# A minibinder against the DjlA N-terminal domain-containing protein of Nostocales

Target sequence: MLKSLQSFLGVLSQPESHQDEREATIELMIMTMYVDKSLKLAEDDVINQYLSHITWESPLTIEQYLGKATARVRASLSDAEKRKTLLEEINTKFSSREVKQQALKACHNLAAADGDLISEEKEFLDTVAQVFQVG

Starting binder, 66 residues: QSRAEAGRELAELADEILEESGGDPKVRARLERALDAYRRGAEAQDVFAEINSVRWSERFERRRRQ

The two are predicted to dock like this:
């Protein structure tokens, strides 16, 4: 696991974090994983490690939420405006600029996990930086 | 999106997940139950969520075996 991702996971897995932030983190990770329109096994480890560090406080099971979030993310792949709208919703759930900066670093590291960034990955990361107002 | 279009997309996703599982009969049974629910009138969004939850369950189970 990359250092910036480990730091991000530590901040968001603290007991006082809100369930909305946990769900937004998962959805952002799924968006990052779906930039090339498939889920990769190495990226599953990131979600699994995050889940092992949090308390899940929802009437939905973790699997039910992952299914819903995946369906939402896959629906957003059809155009850039839908993807940006989803990112804007996610952005409202994070509590600070510092968390958003860590989230962008985690997305970059996740997208680069199995090789060099392709142009779609670079465009996605630029959009996240723009929506989160971080650089 | 029409019911017919969504149904084709659901079937394609289910086929993708089954292939990822190596044709596992337990995975096939879960996917067939979800597709049957769609045929009985379940909302497309709910069936998409269910089929994707099958993918996550399979991945978690596979990881536990490692």
């Amino acid at each position: 696991m990359l250092k910036s991702l480990q730091s991000f996971l530590g901040v968001l897995s603290q007991p006082e974090s809100h369930q909305d932030e946990r769900e937004a983190t998962i959805e952002l990770m799924i968006m990052t994983m779906y930039v090339d329109k498939s889920l990769k096994l190495a990226e599953d480890d990131v979600i699994n490690q995050y889940l092992s560090h949090i308390t899940w406080e929802s009437p939905l099971t973790i699997e039910q939420y992952l299914g819903k979030a995946t369906a939402r993310v896959r629906a957003s792949l059809s155009d850039a405006e839908k993807r940006k709208t989803l990112l804007e919703e996610i952005n409202t759930k994070f509590s600070s600029r510092e968390v958003k900066q860590q989230a962008l670093k985690a997305c970059h590291n996740l997208a680069a996990a199995d090789g060099d960034l392709i142009s779609e990955e670079k465009e996605f990361l630029d959009t996240v930086a723009q929506v989160f107002q971080v650089g | 999106q029409s019911r017919a279009e969504a149904g084709r997309e659901l079937a394609e996703l289910a086929d993708e997940i089954l292939e990822e599982s190596g044709g596992d009969p337990k995975v096939r049974a879960r996917l067939e139950r979800a597709l049957d629910a769609y045929r009985r009138g379940a909302e497309a969004q709910d069936v998409f969520a269910e089929i994707n939850s099958v993918r996550w369950s399979e991945r978690f189970e596979r990881r536990r075996r490692q």

The target was a co-chaperone DjlA N-terminal domain-containing protein from Nostocales, possibly just one domain of it. The site comprised a helical face running from I62 to A75, a loop from L39 to D44, and nearby helical residues including Y34, D45, N48 and L51. All structures and binding effects described here were computed, and none was measured.

The starting binder met the site with helix 3, from A49 to R63. Each design was made from the best one so far, called the parent.

## Helix 1 and the surface around target R74

The S21A design was predicted to bind about as well as the parent, and the substitution was not kept. Neither serine nor alanine at this helix 1 position made a lasting contact with the target.

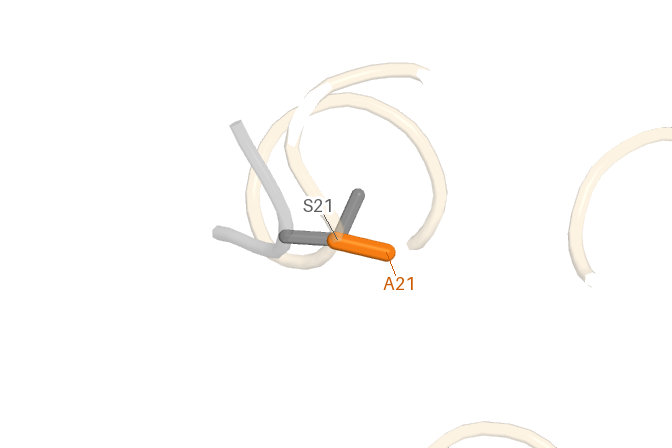
S21A, with the old side chain gray and the new one orange; target residues, blue in the close-ups, are too distant to appear here. Throughout, dashed lines are the polar contacts of just the one model drawn; the description keeps to bonds found in a majority of the models.

The affinity of the R55S design was estimated to be higher than the parent's, and it became the new parent. Binder R55, on helix 3, had placed a positive charge near target R74. Serine formed no persistent contact, so the gain probably came from relieving that repulsion.

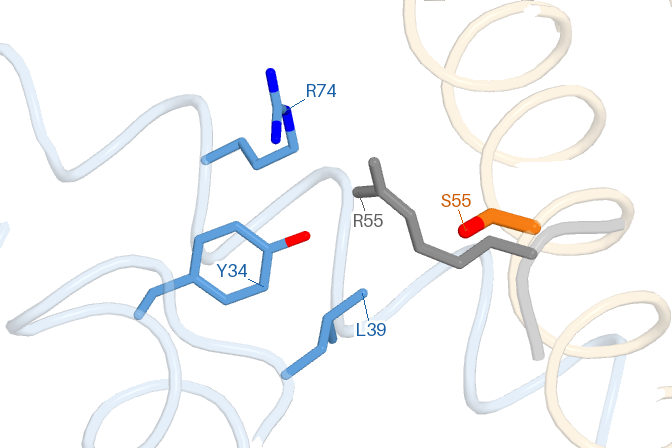
R55S with target Y34, L39 and R74.

N52Y brought a predicted gain in affinity and was carried forward. The asparagine had rested against target G67 and T70. Tyrosine kept both contacts, reached target A71 and R74, and hydrogen-bonded to target Y34. Glycine and alanine leave room on a helix surface, which plausibly suited the broad ring. Target R74 also acquired a salt bridge with binder E9 and a contact with binder F48.

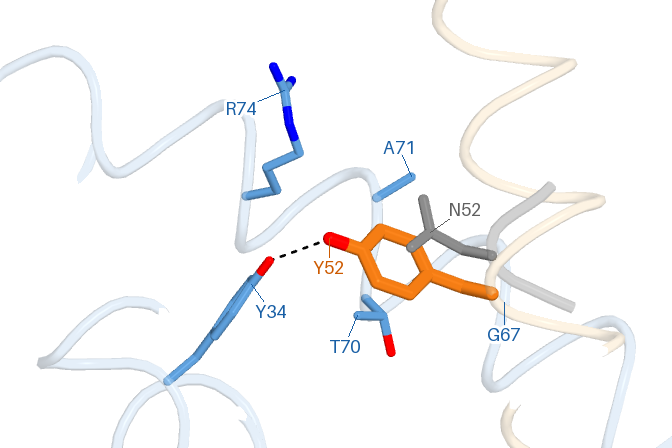
N52Y with target Y34, G67, T70, A71 and R74.

Carrying F48W, the binder was expected to attach about as firmly as before, so the parent stayed. Both rings lay against target R74. Binder W56 newly touched target L41, and binder R59 hydrogen-bonded to the backbone of target L41 and A42, but these additions brought no evident benefit.

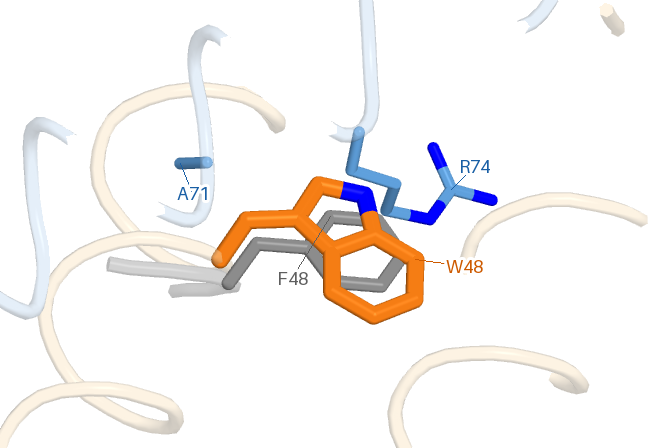
F48W with target A71 and R74.

## Along the target helix, from K68 to A75

With A49V introduced, the predicted affinity fell, and alanine was retained. Both side chains leaned on target K68, so the contacts did not explain the loss. Valine's branched shape may have fitted poorly, or it may have favored helix 3 less than alanine did.

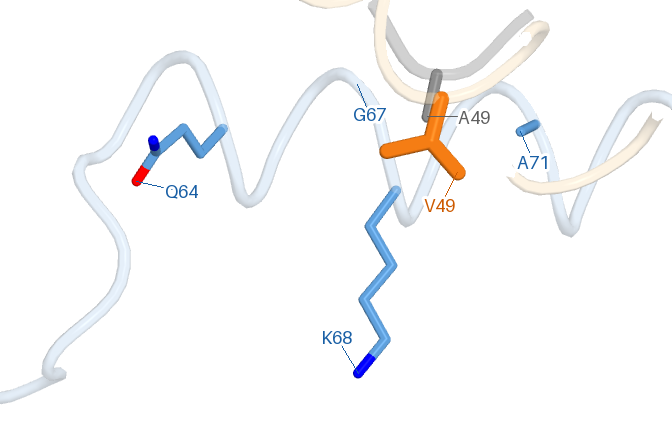
A49V with target Q64, G67, K68 and A71.

Following Q45E, the binder was modelled to bind about as strongly as before, leaving the parent unchanged. Glutamine had lain against target A71 and hydrogen-bonded to its backbone, whereas glutamate only grazed target A71, R72 and A75. Perhaps the hydrogen bond mattered little, or attraction to the nearby arginine offset its loss.

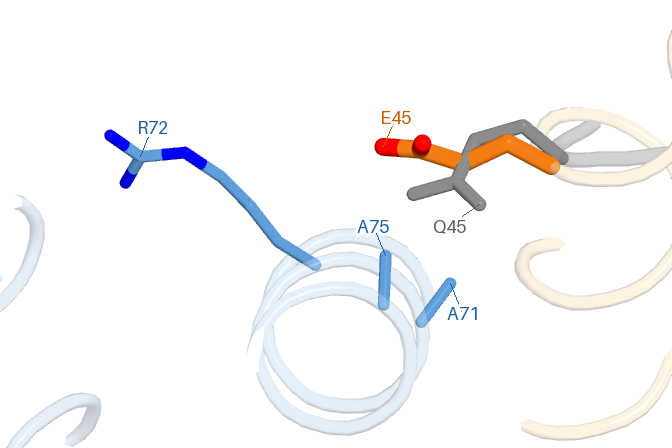
Q45E with target A71, R72 and A75.

## The patches around target L66 and R74, and binder helix 2

F60M was predicted to bind about as tightly as the parent and was not adopted. Binder F60 had covered target N48, L51, E63 and L66. Methionine reached only E63, and binder W56 lost a contact with target I30. A flexible hydrophobic side chain apparently sufficed despite the smaller footprint.

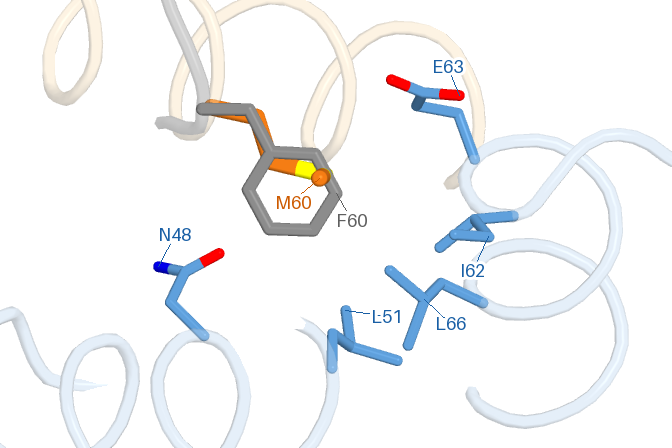
F60M with target N48, L51, I62, E63 and L66.

The estimated affinity of the F48Y design was close to the parent's, so phenylalanine remained. Binder F48, on helix 3, had rested against target R74. Tyrosine kept that contact and added a hydrogen bond to the same arginine, with no evident benefit. Since tryptophan had fared much the same, an aromatic face against the arginine seemed to be enough here.

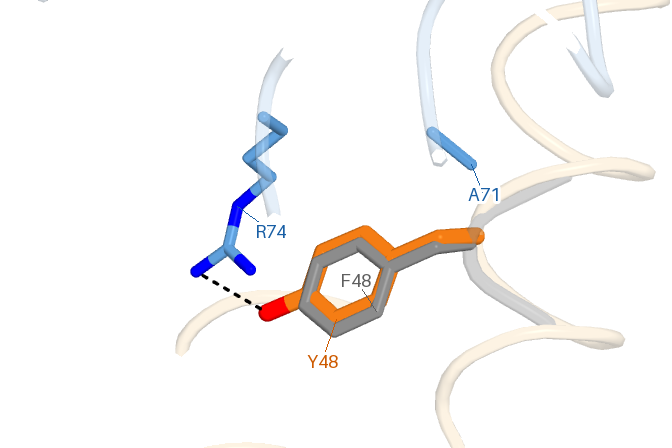
F48Y with target A71 and R74.

K26R left the predicted affinity about level with the parent's, and lysine stayed. The substitution preserved the charge at a helix 2 position where neither residue engaged the target consistently. Binder W56 lost touch with target I30, as it had with F60M, at no apparent cost.

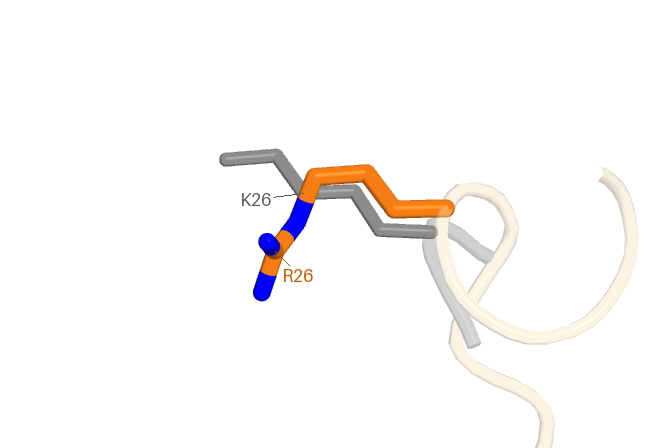
K26R, with no target residue near enough to be drawn.

## Between the target's helical face and its loop

Carrying S55L+W56Y, the binder was predicted to attach more firmly, and this design became the parent. Leucine reached target L41, offering that loop residue a hydrophobic partner where serine had offered none. Tyrosine preserved the tryptophan's hydrogen bond to target T70 and its contacts with D44 and L66, while trading target I30 and I47 for E63 and G67.

Binder E16 and I17, on helix 1, also settled against target L41, and binder R59 gained a hydrogen bond to the backbone of target A42. Better enclosure of the loop may explain the gain, but neither substitution was tested alone, so neither can take the credit.

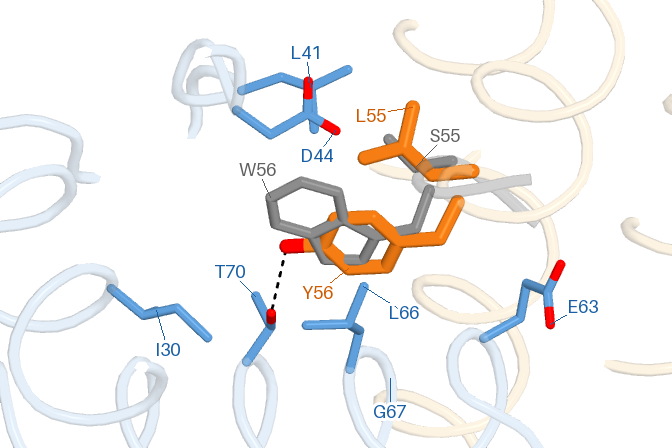
S55L+W56Y with target I30, L41, D44, E63, L66, G67 and T70.

## Target A42 and D44

With R59I introduced, the predicted affinity fell sharply, and the design was dropped. Arginine had lain along target D44, formed a salt bridge with it and hydrogen-bonded to the A42 backbone. Isoleucine, short and nonpolar, did none of this. Binder E16 and I17 left target L41, and binder F48 left target R74. New contacts from binder E16, E20 and S57, to target L39, L41 and E63 respectively, evidently did not compensate.

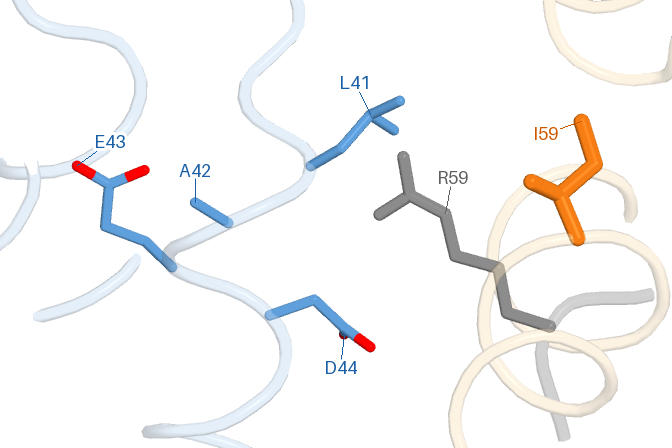
R59I with target L41, A42, E43 and D44.

Following R59K, the binder was computed to bind more weakly, so arginine remained. Lysine kept the positive charge and still touched target D44, but made neither the salt bridge nor the backbone hydrogen bond. Binder E16 and I17 lost target L41 and binder Y56 lost target D44, although binder Y52 regained a hydrogen bond to target Y34. Charge alone seemed insufficient without the reach and multiple hydrogen-bond donors of arginine.

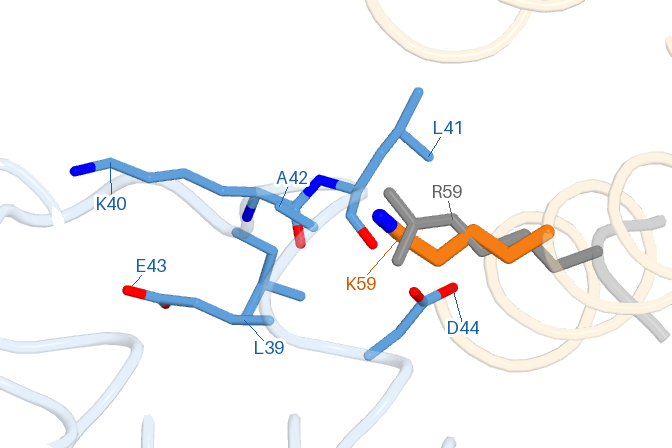
R59K with the target loop from L39 to D44.

The E16Q+R59Y design was expected to bind much less tightly, and the parent stood. Binder Q16 lay against target L39 instead of L41. Tyrosine touched target A42 and N48 and hydrogen-bonded to the D44 backbone, but could not replace the salt bridge. Binder I17, F48 and Y56 also lost their respective contacts with target L41, R74 and D44. The single substitutions at 59 suggested that losing arginine contributed, though the share due to E16Q remained unknown.

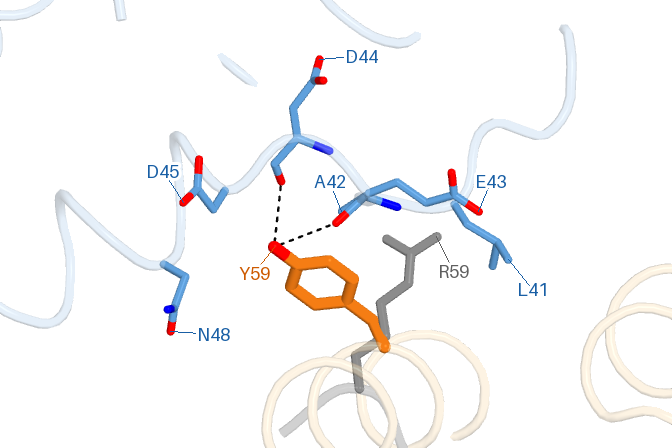
R59Y with target L41, A42, E43, D44, D45 and N48.

## The two ends of the target's helical face

The affinity of L13Y+F60K was estimated to be far below the parent's, and the design was discarded. Binder L13, on helix 1, had touched target L41, while binder F60 had covered target I62, E63 and L66. The new binder could not be placed reliably on the target, leaving no contacts to interpret. Crowding at L41 and a charge against hydrophobic surface were both possible causes.

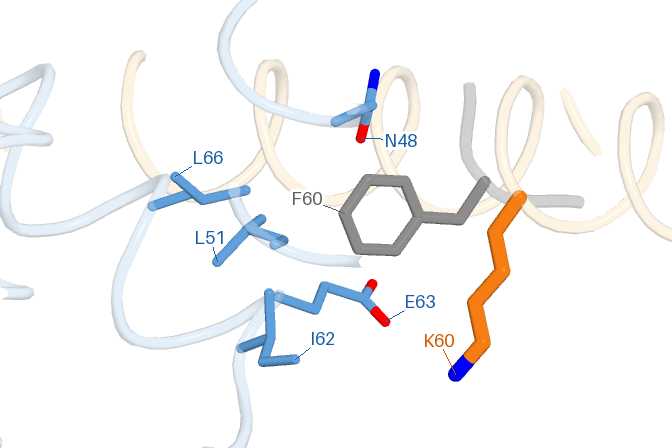
F60K with target N48, L51, I62, E63 and L66.

Q45V brought a predicted loss of affinity, so glutamine stayed. Valine only brushed target A71, where glutamine had rested, and binder I17 and Y56 lost target L41 and D44 respectively. Glutamate had also made little contact, yet was tolerated in an earlier parent. The cost may therefore have come from valine's weak helix preference or its lack of polarity.

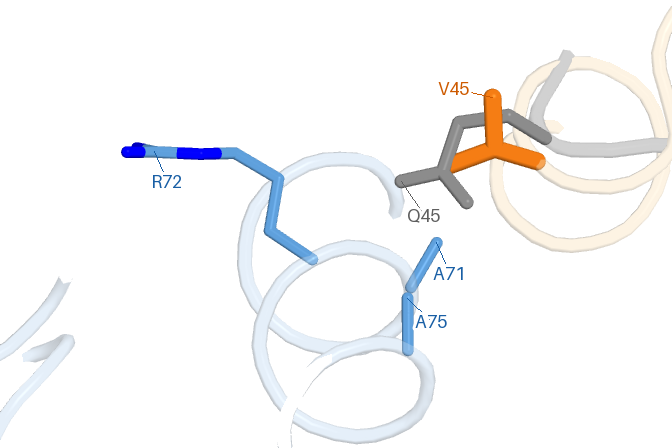
Q45V with target A71, R72 and A75.

Carrying S57E+F60V, the binder was predicted to attach far less firmly, and the pair was not kept. Binder S57 had skimmed target E63, and binder F60 had lain across target I62, E63 and L66. No trustworthy bound arrangement emerged for this design. Glutamate might have repelled target E63, and valine might have been too short for the patch, but the two effects could not be separated.

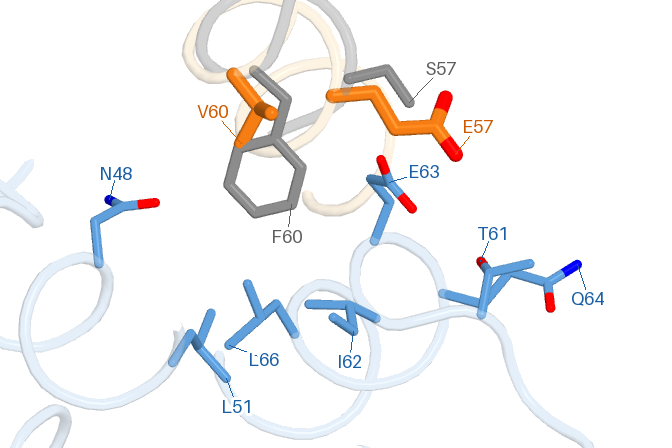
S57E+F60V laid onto the parent's pose, with target residues including I62, E63 and L66.

## What the target wants from a binder

The best design carried N52Y+R55L+W56Y relative to the start, with position 55 having passed through serine. It was predicted to bind far better than the starting binder, and its interface was modelled with confidence.

Final sequence: QSRAEAGRELAELADEILEESGGDPKVRARLERALDAYRRGAEAQDVFAEIYSVLYSERFERRRRQ

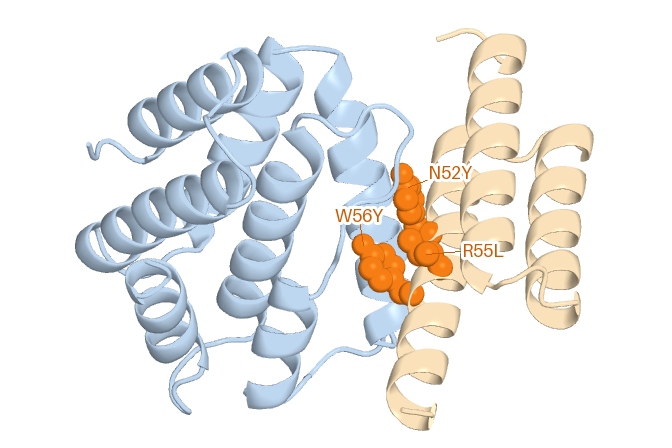
The whole final complex, with the target pale blue, the binder pale orange and the side chains that differ from the start shown as orange spheres.

The predictions favored aromatic side chains along the target's helical face. Binder Y52 covered target G67, T70, A71 and R74, hydrogen-bonding to R74 in the final model, while binder Y56 lay on target L66 and hydrogen-bonded to T70. Binder position 48 accepted each aromatic tried against target R74, and position 60 accepted phenylalanine or methionine. Position 49 did better with a small alanine, and position 45 with a long polar side chain.

At the loop, the predictions favored surrounding target L41 with binder L13, E16, I17 and L55, and keeping arginine at 59 to engage target D44 and the A42 backbone. Binder R63, never varied, added salt bridges to target D44 and D45. The predictions disfavored arginine at binder position 55, valine at 45 or 49, every tested replacement of R59, and the pairs L13Y+F60K and S57E+F60V.